# Reshaping a minibinder for PDZ and LIM domain protein 7-like

The surface this binder covers on PDZ and LIM domain protein 7-like, from Haplorrhini, spans strands, helices and neighboring loops. It mixes hydrophobic side chains with polar groups and positively charged arginines.

Target sequence: MDSFKVVLEGPAPWGFRLQGGKDFNVPLSISRLTPGGKAAQAGVVVGDWVLSIDGENAGSLTHIEAQNKIRACGERLRLGLSRAQPAQSKPQKVGSGRAPGGGR

Starting minibinder, 94 residues: PSLEEIVFEYLERNGIKVSVELVRKVVPVVLRKLEEAGGESLIEIARRILDEVEELGESEEESEDAHDILWTVLYAIKELRRRRRGEEEEEEEQ

Computed backbone of the complex, before any changes:
Amino acid sequence: MDSFKVVLEGPAPWGFRLQGGKDFNVPLSISRLTPGGKAAQAGVVVGDWVLSIDGENAGSLTHIEAQNKIRACGERLRLGLSRAQPAQSKPQKVGSGRAPGGGR
Amino acid sequence: PSLEEIVFEYLERNGIKVSVELVRKVVPVVLRKLEEAGGESLIEIARRILDEVEELGESEEESEDAHDILWTVLYAIKELRRRRRGEEEEEEEQ
Repeated sequence: MDSFKVVLEGPAPWGFRLQGGKDFNVPLSISRLTPGGKAAQAGVVVGDWVLSIDGENAGSLTHIEAQNKIRACGERLRLGLSRAQPAQSKPQKVGSGRAPGGGR
Repeated sequence: PSLEEIVFEYLERNGIKVSVELVRKVVPVVLRKLEEAGGESLIEIARRILDEVEELGESEEESEDAHDILWTVLYAIKELRRRRRGEEEEEEEQ
């Protein structure tokens, strides 16, 4: 599991929706992105887990508490995120030397 | 307490200001989908109905408010179910 941080420059809107929260025993995650919005431009993708909001651990926040922390930030929003990695993410060439179109 | 009382108490406790009219639009949609669900978790229901709920808002701001109301209604339903189970056990033992 890789974690990373993004910083979104204000003002809102930030261009994402959340789902989950402590009150439902489901990790907070990004459920939607506004196309071309600030979060999308910063490289956030749907499904990213939200680990922290403005440096505070998000694992104990209810859904609404998380939304309120996001609303309370003013000029910058810092998100700590985690993204699942595909297994075997390294590129691997098999059958190198295969010519394009050679199988006519 | 009633579902609406829990919803409004939660919104007030968390400083969320939304119109009463929007709450009254969102609550029936959530309840209808709960009656239809048959076994889905509240999270699965939320994911499934998100677009319908947000369309009850007439502006982007109201759509964001409807999103908050959705999650508040789900919390209130969960809390009401918890309280009813406790009350039913006590009444049955009496």

Every structure here is a computational estimate, as is every gain, loss or unchanged outcome; nothing is measured.

At the start, the binder's helix 1 rests against target I64, while helix 3 reaches target F24, R17 and R32. Helix 4 sets binder W71 against target Q19, G20, F24 and H63. All replacements are in the binder, and each mutant is built from and compared with the best design so far.

## E to V at position 64

Valine at this helix 4 position is predicted to be beneficial and is carried forward. The old glutamate only grazes target R17, and the valine only grazes target R17 and R71. The gain may be indirect, since hydrogen bonds appear from binder R47 to target Q19 and from binder D68 to target Q67.

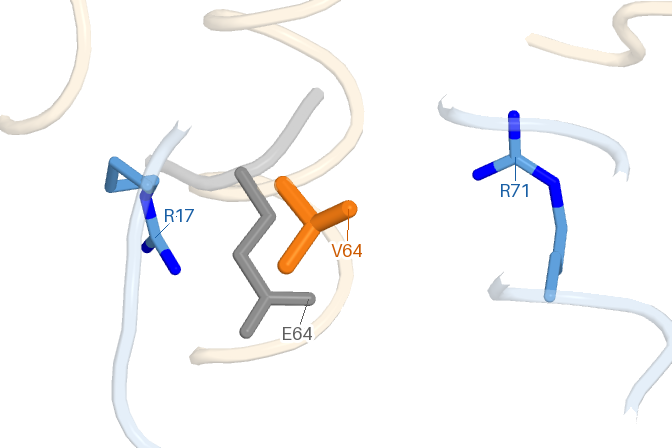
E to V at position 64 near target R17 and R71, with the old side chain gray, the new one orange and target residues blue. Only one of the repeated predictions is pictured each time, with dashes for its possible hydrogen bonds; the description keeps to bonds found in a majority of the models.

## Y to L at position 75

The leucine mutant underperforms badly in silico. On helix 4, the tyrosine brushes target D23 and F24, whereas leucine packs against both and against target I64. However, binder Y10, N14 and L50 lose interactions with target I64, N68 and R32, respectively. Closer local packing may come at the expense of the wider fit.

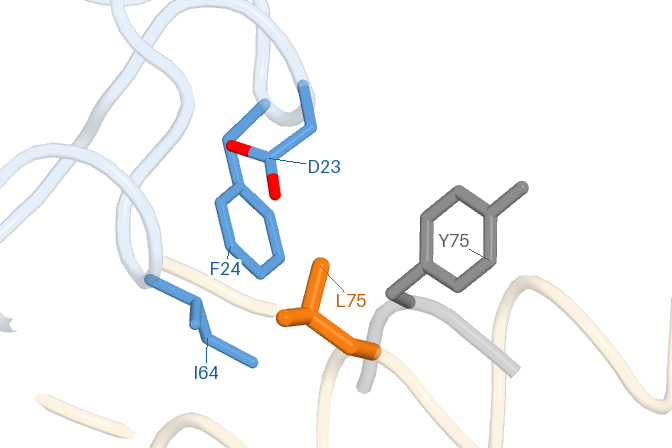
Y to L at position 75, with target D23, F24 and I64.

## L to F at position 42

Phenylalanine here on helix 3 is predicted to be harmful. Its larger side chain settles against target F24, which leucine scarcely reaches, but binder H67 loses its hydrogen bond to target H63. That loss may outweigh the new aromatic contact.

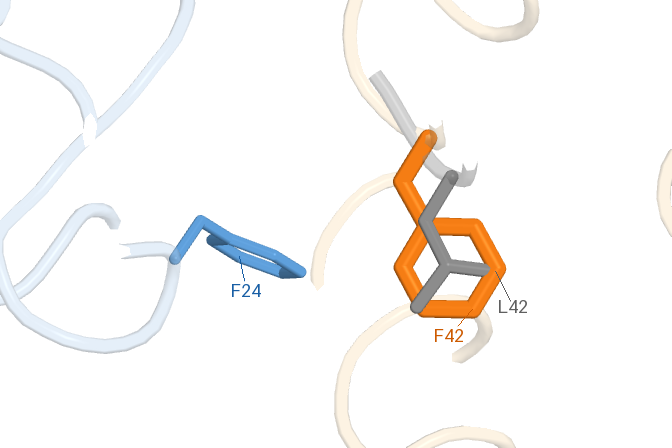
L to F at position 42, with target F24.

## L to F at position 42, D to E at 68, W to I at 71, L to E at 74

Together, these replacements are predicted to be strongly deleterious. The mutant cannot be placed reliably on the target, so its contacts are unknown. Previously, binder D68 paired with target R71, and binder W71 and L74 lay against target F24. Shrinking the tryptophan and putting a charge beside that ring are plausible causes, though neither is isolated.

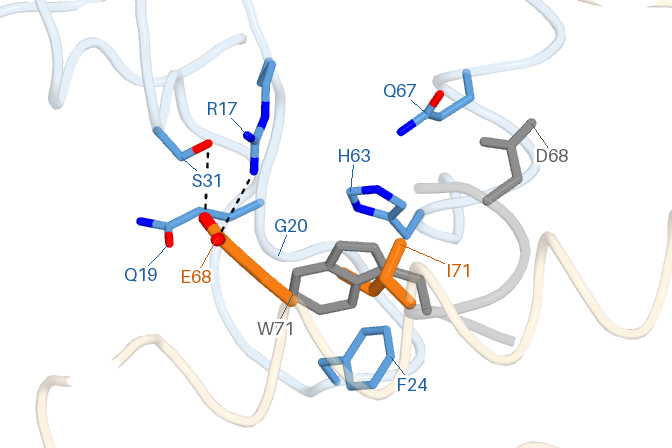
W to I at position 71 and D to E at 68, with target residues including Q19, F24, H63 and Q67.

## I to V at position 16, E to D at 54, D to A at 68

This mutant outperforms in silico and becomes the best design so far. On helix 3, the shorter D54 forms salt bridges with both target R17 and R32, where glutamate engaged only R17. Binder V16, in a loop, eases away from target I64. Binder A68 gives up the aspartate's packing on target I64 and its bonds to target Q67 and R71, while binder D65 takes over the R71 salt bridge. The rearranged charge pairs may explain the gain, but no single replacement can claim it.

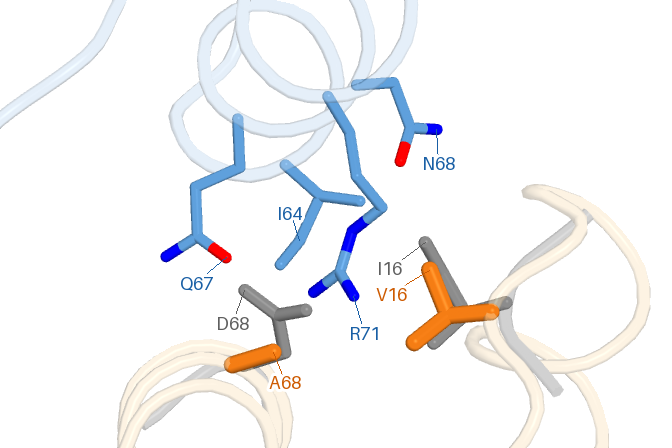
D to A at position 68 and I to V at 16, with target I64, Q67, N68 and R71.

## A to D at position 68

Restoring the aspartate alone is predicted to be very harmful. Unlike alanine, it hydrogen-bonds to target Q67 and pairs with target R71. Meanwhile, binder D65 gains a salt bridge to target R17, binder L50 loses its packing there, and binder E60 loses target P13 and R17. In this setting, another acid may upset the surrounding charge network.

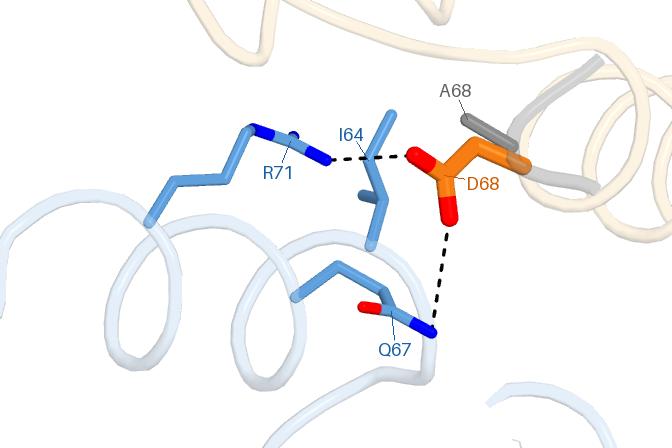
A to D at position 68, with target I64, Q67 and R71.

## V to E at position 64, D to Y at 65, H to N at 67, A to D at 68

These helix 4 replacements are predicted to be helpful as a group, and all are kept. Binder Y65 lies against target R71 in place of a salt bridge, while binder D68 pairs with that arginine and packs against target I64. Binder N67 stays against target R17 but lacks the histidine's hydrogen bonds to target L18 and H63. Binder E64, like the valine, makes only glancing contact.

Aspartate at 68 thus seems to depend on its neighbors. Removing the acid at 65 may relieve competition for target R71, although the other replacements could also contribute.

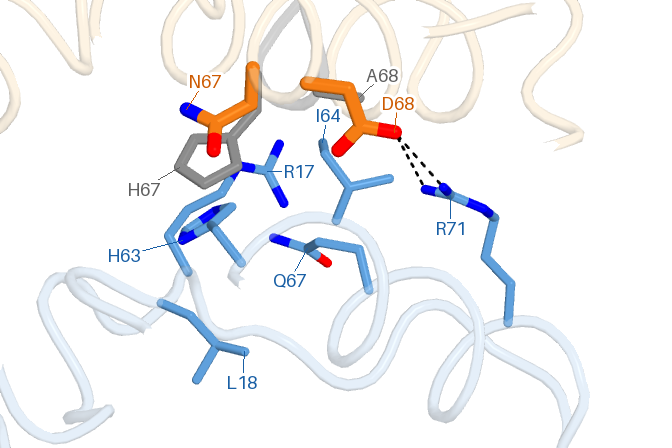
H to N at position 67 and A to D at 68, with target R17, L18, H63, I64, Q67 and R71.

## V to G at position 16, D to Y at 51, E to L at 60, Y to F at 75

The prediction for this combination is strongly deleterious. Binder Y51 trades a salt bridge with target R32 for packing, and binder L60 loses the glutamate's hold on target P13 and R17. Binder F75 keeps the contacts with target D23 and F24, and position 16 remains marginal. The lost charge pairs are likely contributors, and glycine may also loosen the loop.

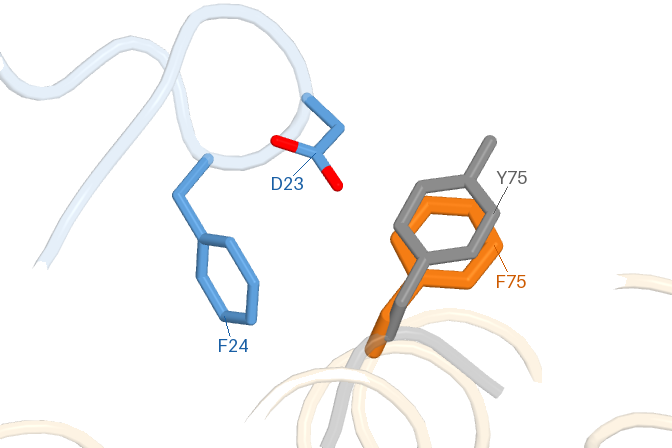
Y to F at position 75, with target D23 and F24.

## W to F at position 71

With phenylalanine in place of tryptophan, the design underperforms sharply in silico. The smaller ring still meets target Q19, F24 and H63 but no longer covers target G20, and binder L11 and L50 lose their previous packing. Glycine has no side chain, so it probably leaves a space that the broad tryptophan ring fills better.

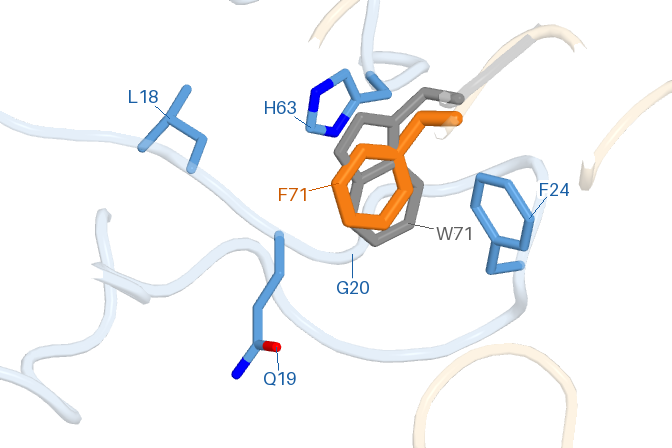
W to F at position 71, with target L18, Q19, G20, F24 and H63.

## V to R at position 20, L to A at 50, D to A at 51, E to R at 79

This set is predicted to be neutral and is not kept. The helix 3 alanines give up packing against target R17 and R32 and a salt bridge to the latter. Neither new arginine, on helices 2 and 4, makes lasting contact. Binder D68 gains a hydrogen bond to target Q67, but the contacts do not clearly explain why the losses are tolerated.

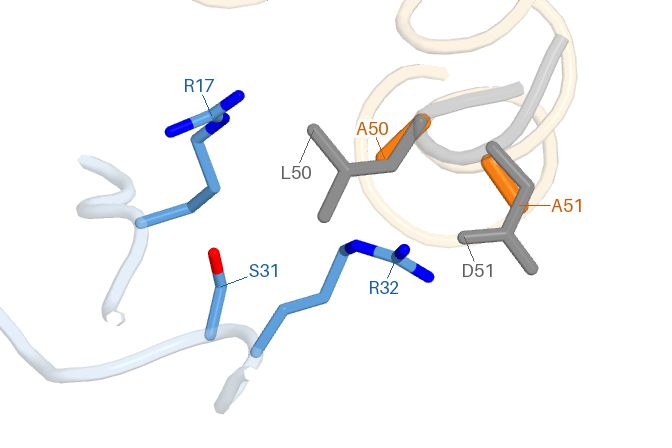
L to A at position 50 and D to A at 51, with target R17, S31 and R32.

## K to R at position 25, P to A at 28, L to A at 50, D to A at 51

Here the predicted effect is very harmful. The alanines at 50 and 51 shed the same contacts as before, and positions 25 and 28 on helix 2 stay off the interface. This time binder L11 and D68 also stop packing against target I64, as does binder Y75 against target F24. Since the same alanine pair appears in a neutral mutant, the accompanying replacements seem to matter, perhaps through helix positioning.

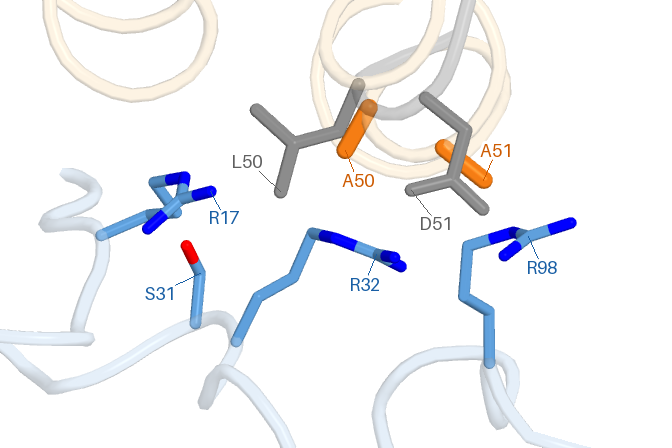
L to A at position 50 and D to A at 51, with target R17, S31, R32 and R98.

## L to V at position 11, N to D at 14, D to E at 68, L to V at 74

In silico, this mutant underperforms by a wide margin. Binder positions 11 and 14 on helix 1 lose their packing against target I64, and the backbone hydrogen bond with target N68 disappears. Binder E68 keeps its salt bridge but shifts from target I64 to Q67, while binder V74 still meets target F24. Uncovering target I64 is a plausible cost.

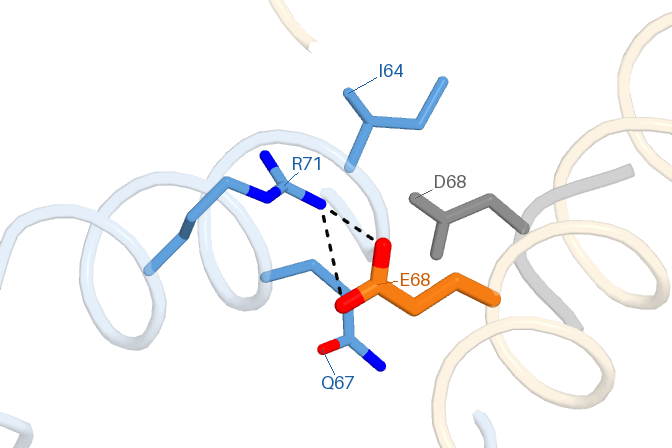
D to E at position 68, with target I64, Q67 and R71.

## L to D at position 42, I to Y at 43, E to D at 64, D to E at 68

These replacements are predicted to be highly deleterious. Binder Y43 extends beyond target F24 to G20 and V26, binder D64 gains a salt bridge to target R17, and position 42 has no lasting contact either way. Yet binder E68 again leaves target I64, and binder L11 and L50 lose their packing. The added contacts apparently fail to compensate.

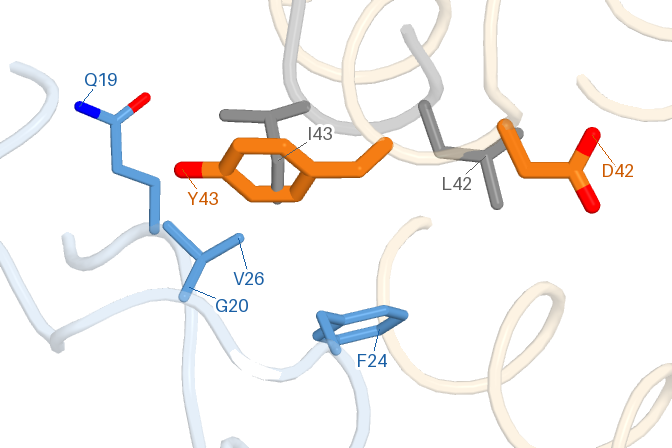
I to Y at position 43 and L to D at 42, with target Q19, G20, F24 and V26.

## L to F at position 11, R to Y at 47, D to E at 68

A large harmful effect is predicted for this mutant. Binder Y47 on helix 3 rests against target Q19, which the arginine only skimmed, but neither F11 nor E68 of the binder keeps the packing on target I64. Binder L50 and Y65 also slip off the target's arginines. Longer or bulkier side chains may fit poorly around target I64, though glutamate at 68 is not tested alone.

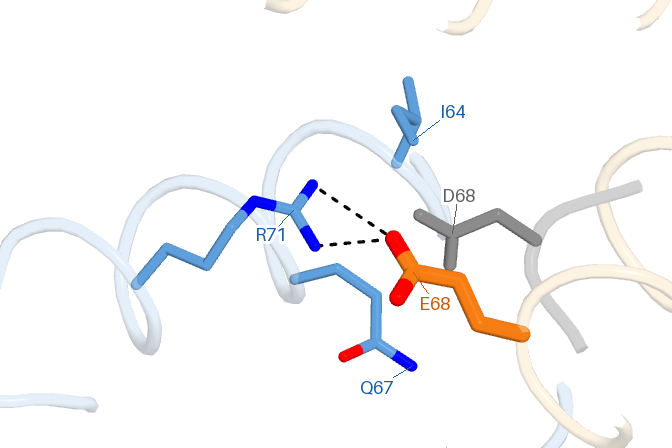
D to E at position 68, with target I64, Q67 and R71.

## Y to W at position 10, D to H at 54, K to R at 78

This combination greatly underperforms in silico. Binder W10 loses the tyrosine's contact with target I64. Binder H54 touches target R17 without the aspartate's salt bridge, and binder E60 loses its bridge there too. Binder R78 preserves the lysine's contacts with target D23 and F24, so suspicion falls mainly on the other two replacements.

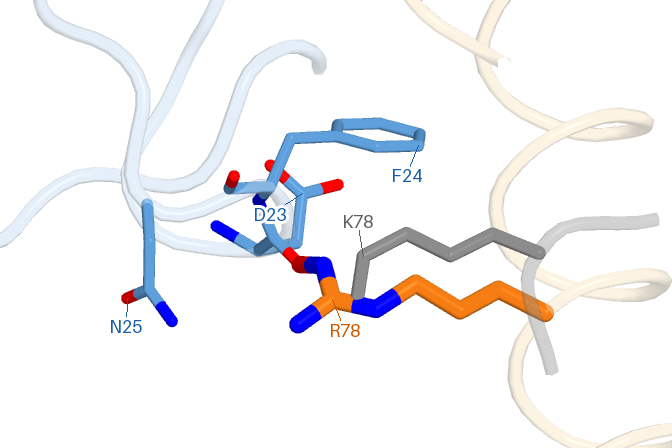
K to R at position 78, with target D23, F24 and N25.

## D to R at position 54, E to V at 60, Y to E at 75, K to R at 78

The mutant is predicted to be severely deleterious. No dependable arrangement of the complex emerges, leaving only the old contacts as clues. Both acids that paired with target R17 are gone, one replaced by a positive charge, and an acid replaces the ring beside target D23 and F24. Charge repulsion at both sites is plausible.

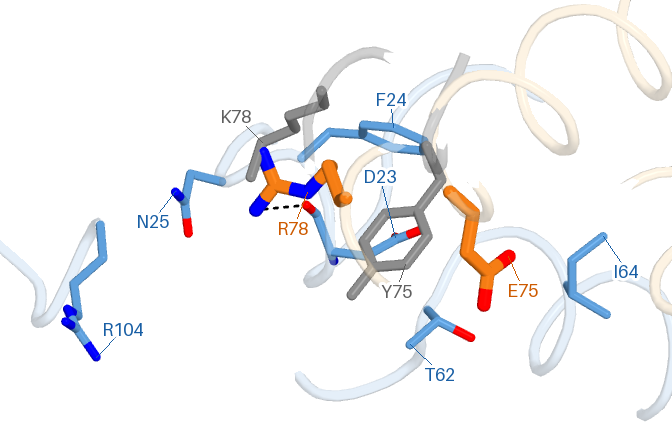
Y to E at position 75 and K to R at 78, with target residues including D23, F24 and N25.

## I to T at position 49, L to A at 50, S to A at 63, E to D at 89

Taken together, these replacements are predicted to be harmful. Binder A50 loses the leucine's packing against target R17 and R32. Binder positions 49 and 89 remain off the interface, and 63 still only brushes target R17. Some packing on target I64 and F24 also disappears, which may matter more, since alanine at 50 is tolerated in another combination.

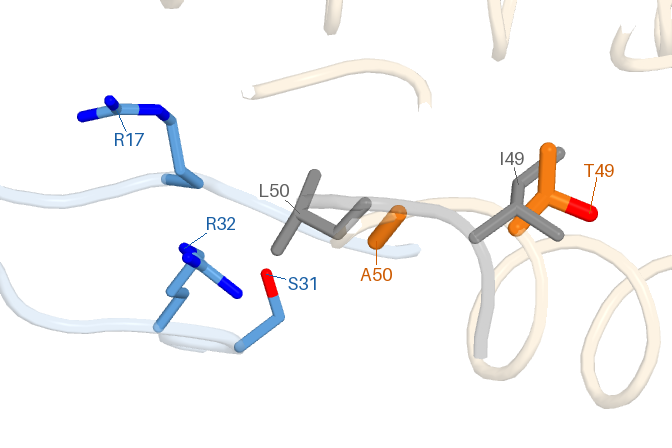
L to A at position 50 and I to T at 49, with target R17, S31 and R32.

## The best design overall

The best design comes from the seventh mutant. It far outperforms the start in silico, and its interface is predicted with confidence. It carries I to V at position 16, E to D at 54, D to Y at 65 and H to N at 67, with positions 64 and 68 back at their starting residues.

Final sequence: PSLEEIVFEYLERNGVKVSVELVRKVVPVVLRKLEEAGGESLIEIARRILDEVDELGESEEESEYANDILWTVLYAIKELRRRRRGEEEEEEEQ

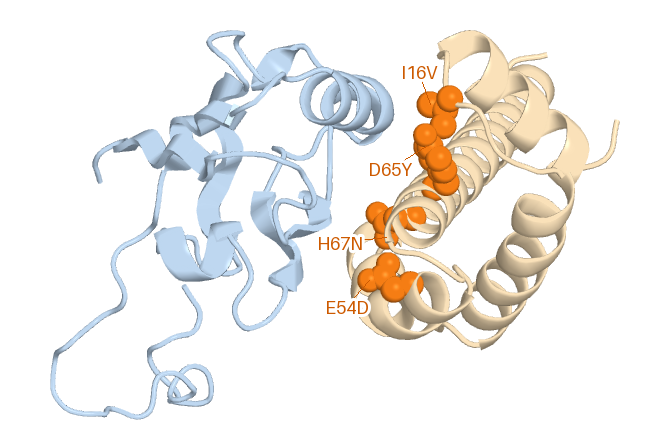
The final complex, with the target pale blue, the binder pale orange and side chains that differ from the start as orange spheres.

## What this target wants from a binder

The predictions favor tryptophan at binder position 71, covering target Q19, G20, F24 and H63; even phenylalanine is a poor substitute. Binder I43, L74 and Y75 add hydrophobic surface around target F24, and binder K78 hydrogen-bonds to the backbone of target D23. A second cluster, binder Y10, L11, N14 and D68, surrounds target I64.

Around the target's arginines, the predictions favor well-placed acids: binder D54 and E60 for target R17, and binder D68, alongside an aromatic Y65, for target R71. Binder L50 and D51 meet target R32 but are dispensable in at least one combination.

The computed results argue against leucine at binder position 75, phenylalanine at 42, and adding an acid at 68 without regard to its neighbors. Less directly, the grouped replacements caution against glutamate at 68, larger rings at 10 and 11, and removing the acids at 54 and 60. A new local contact is seldom favored when it costs established contacts elsewhere.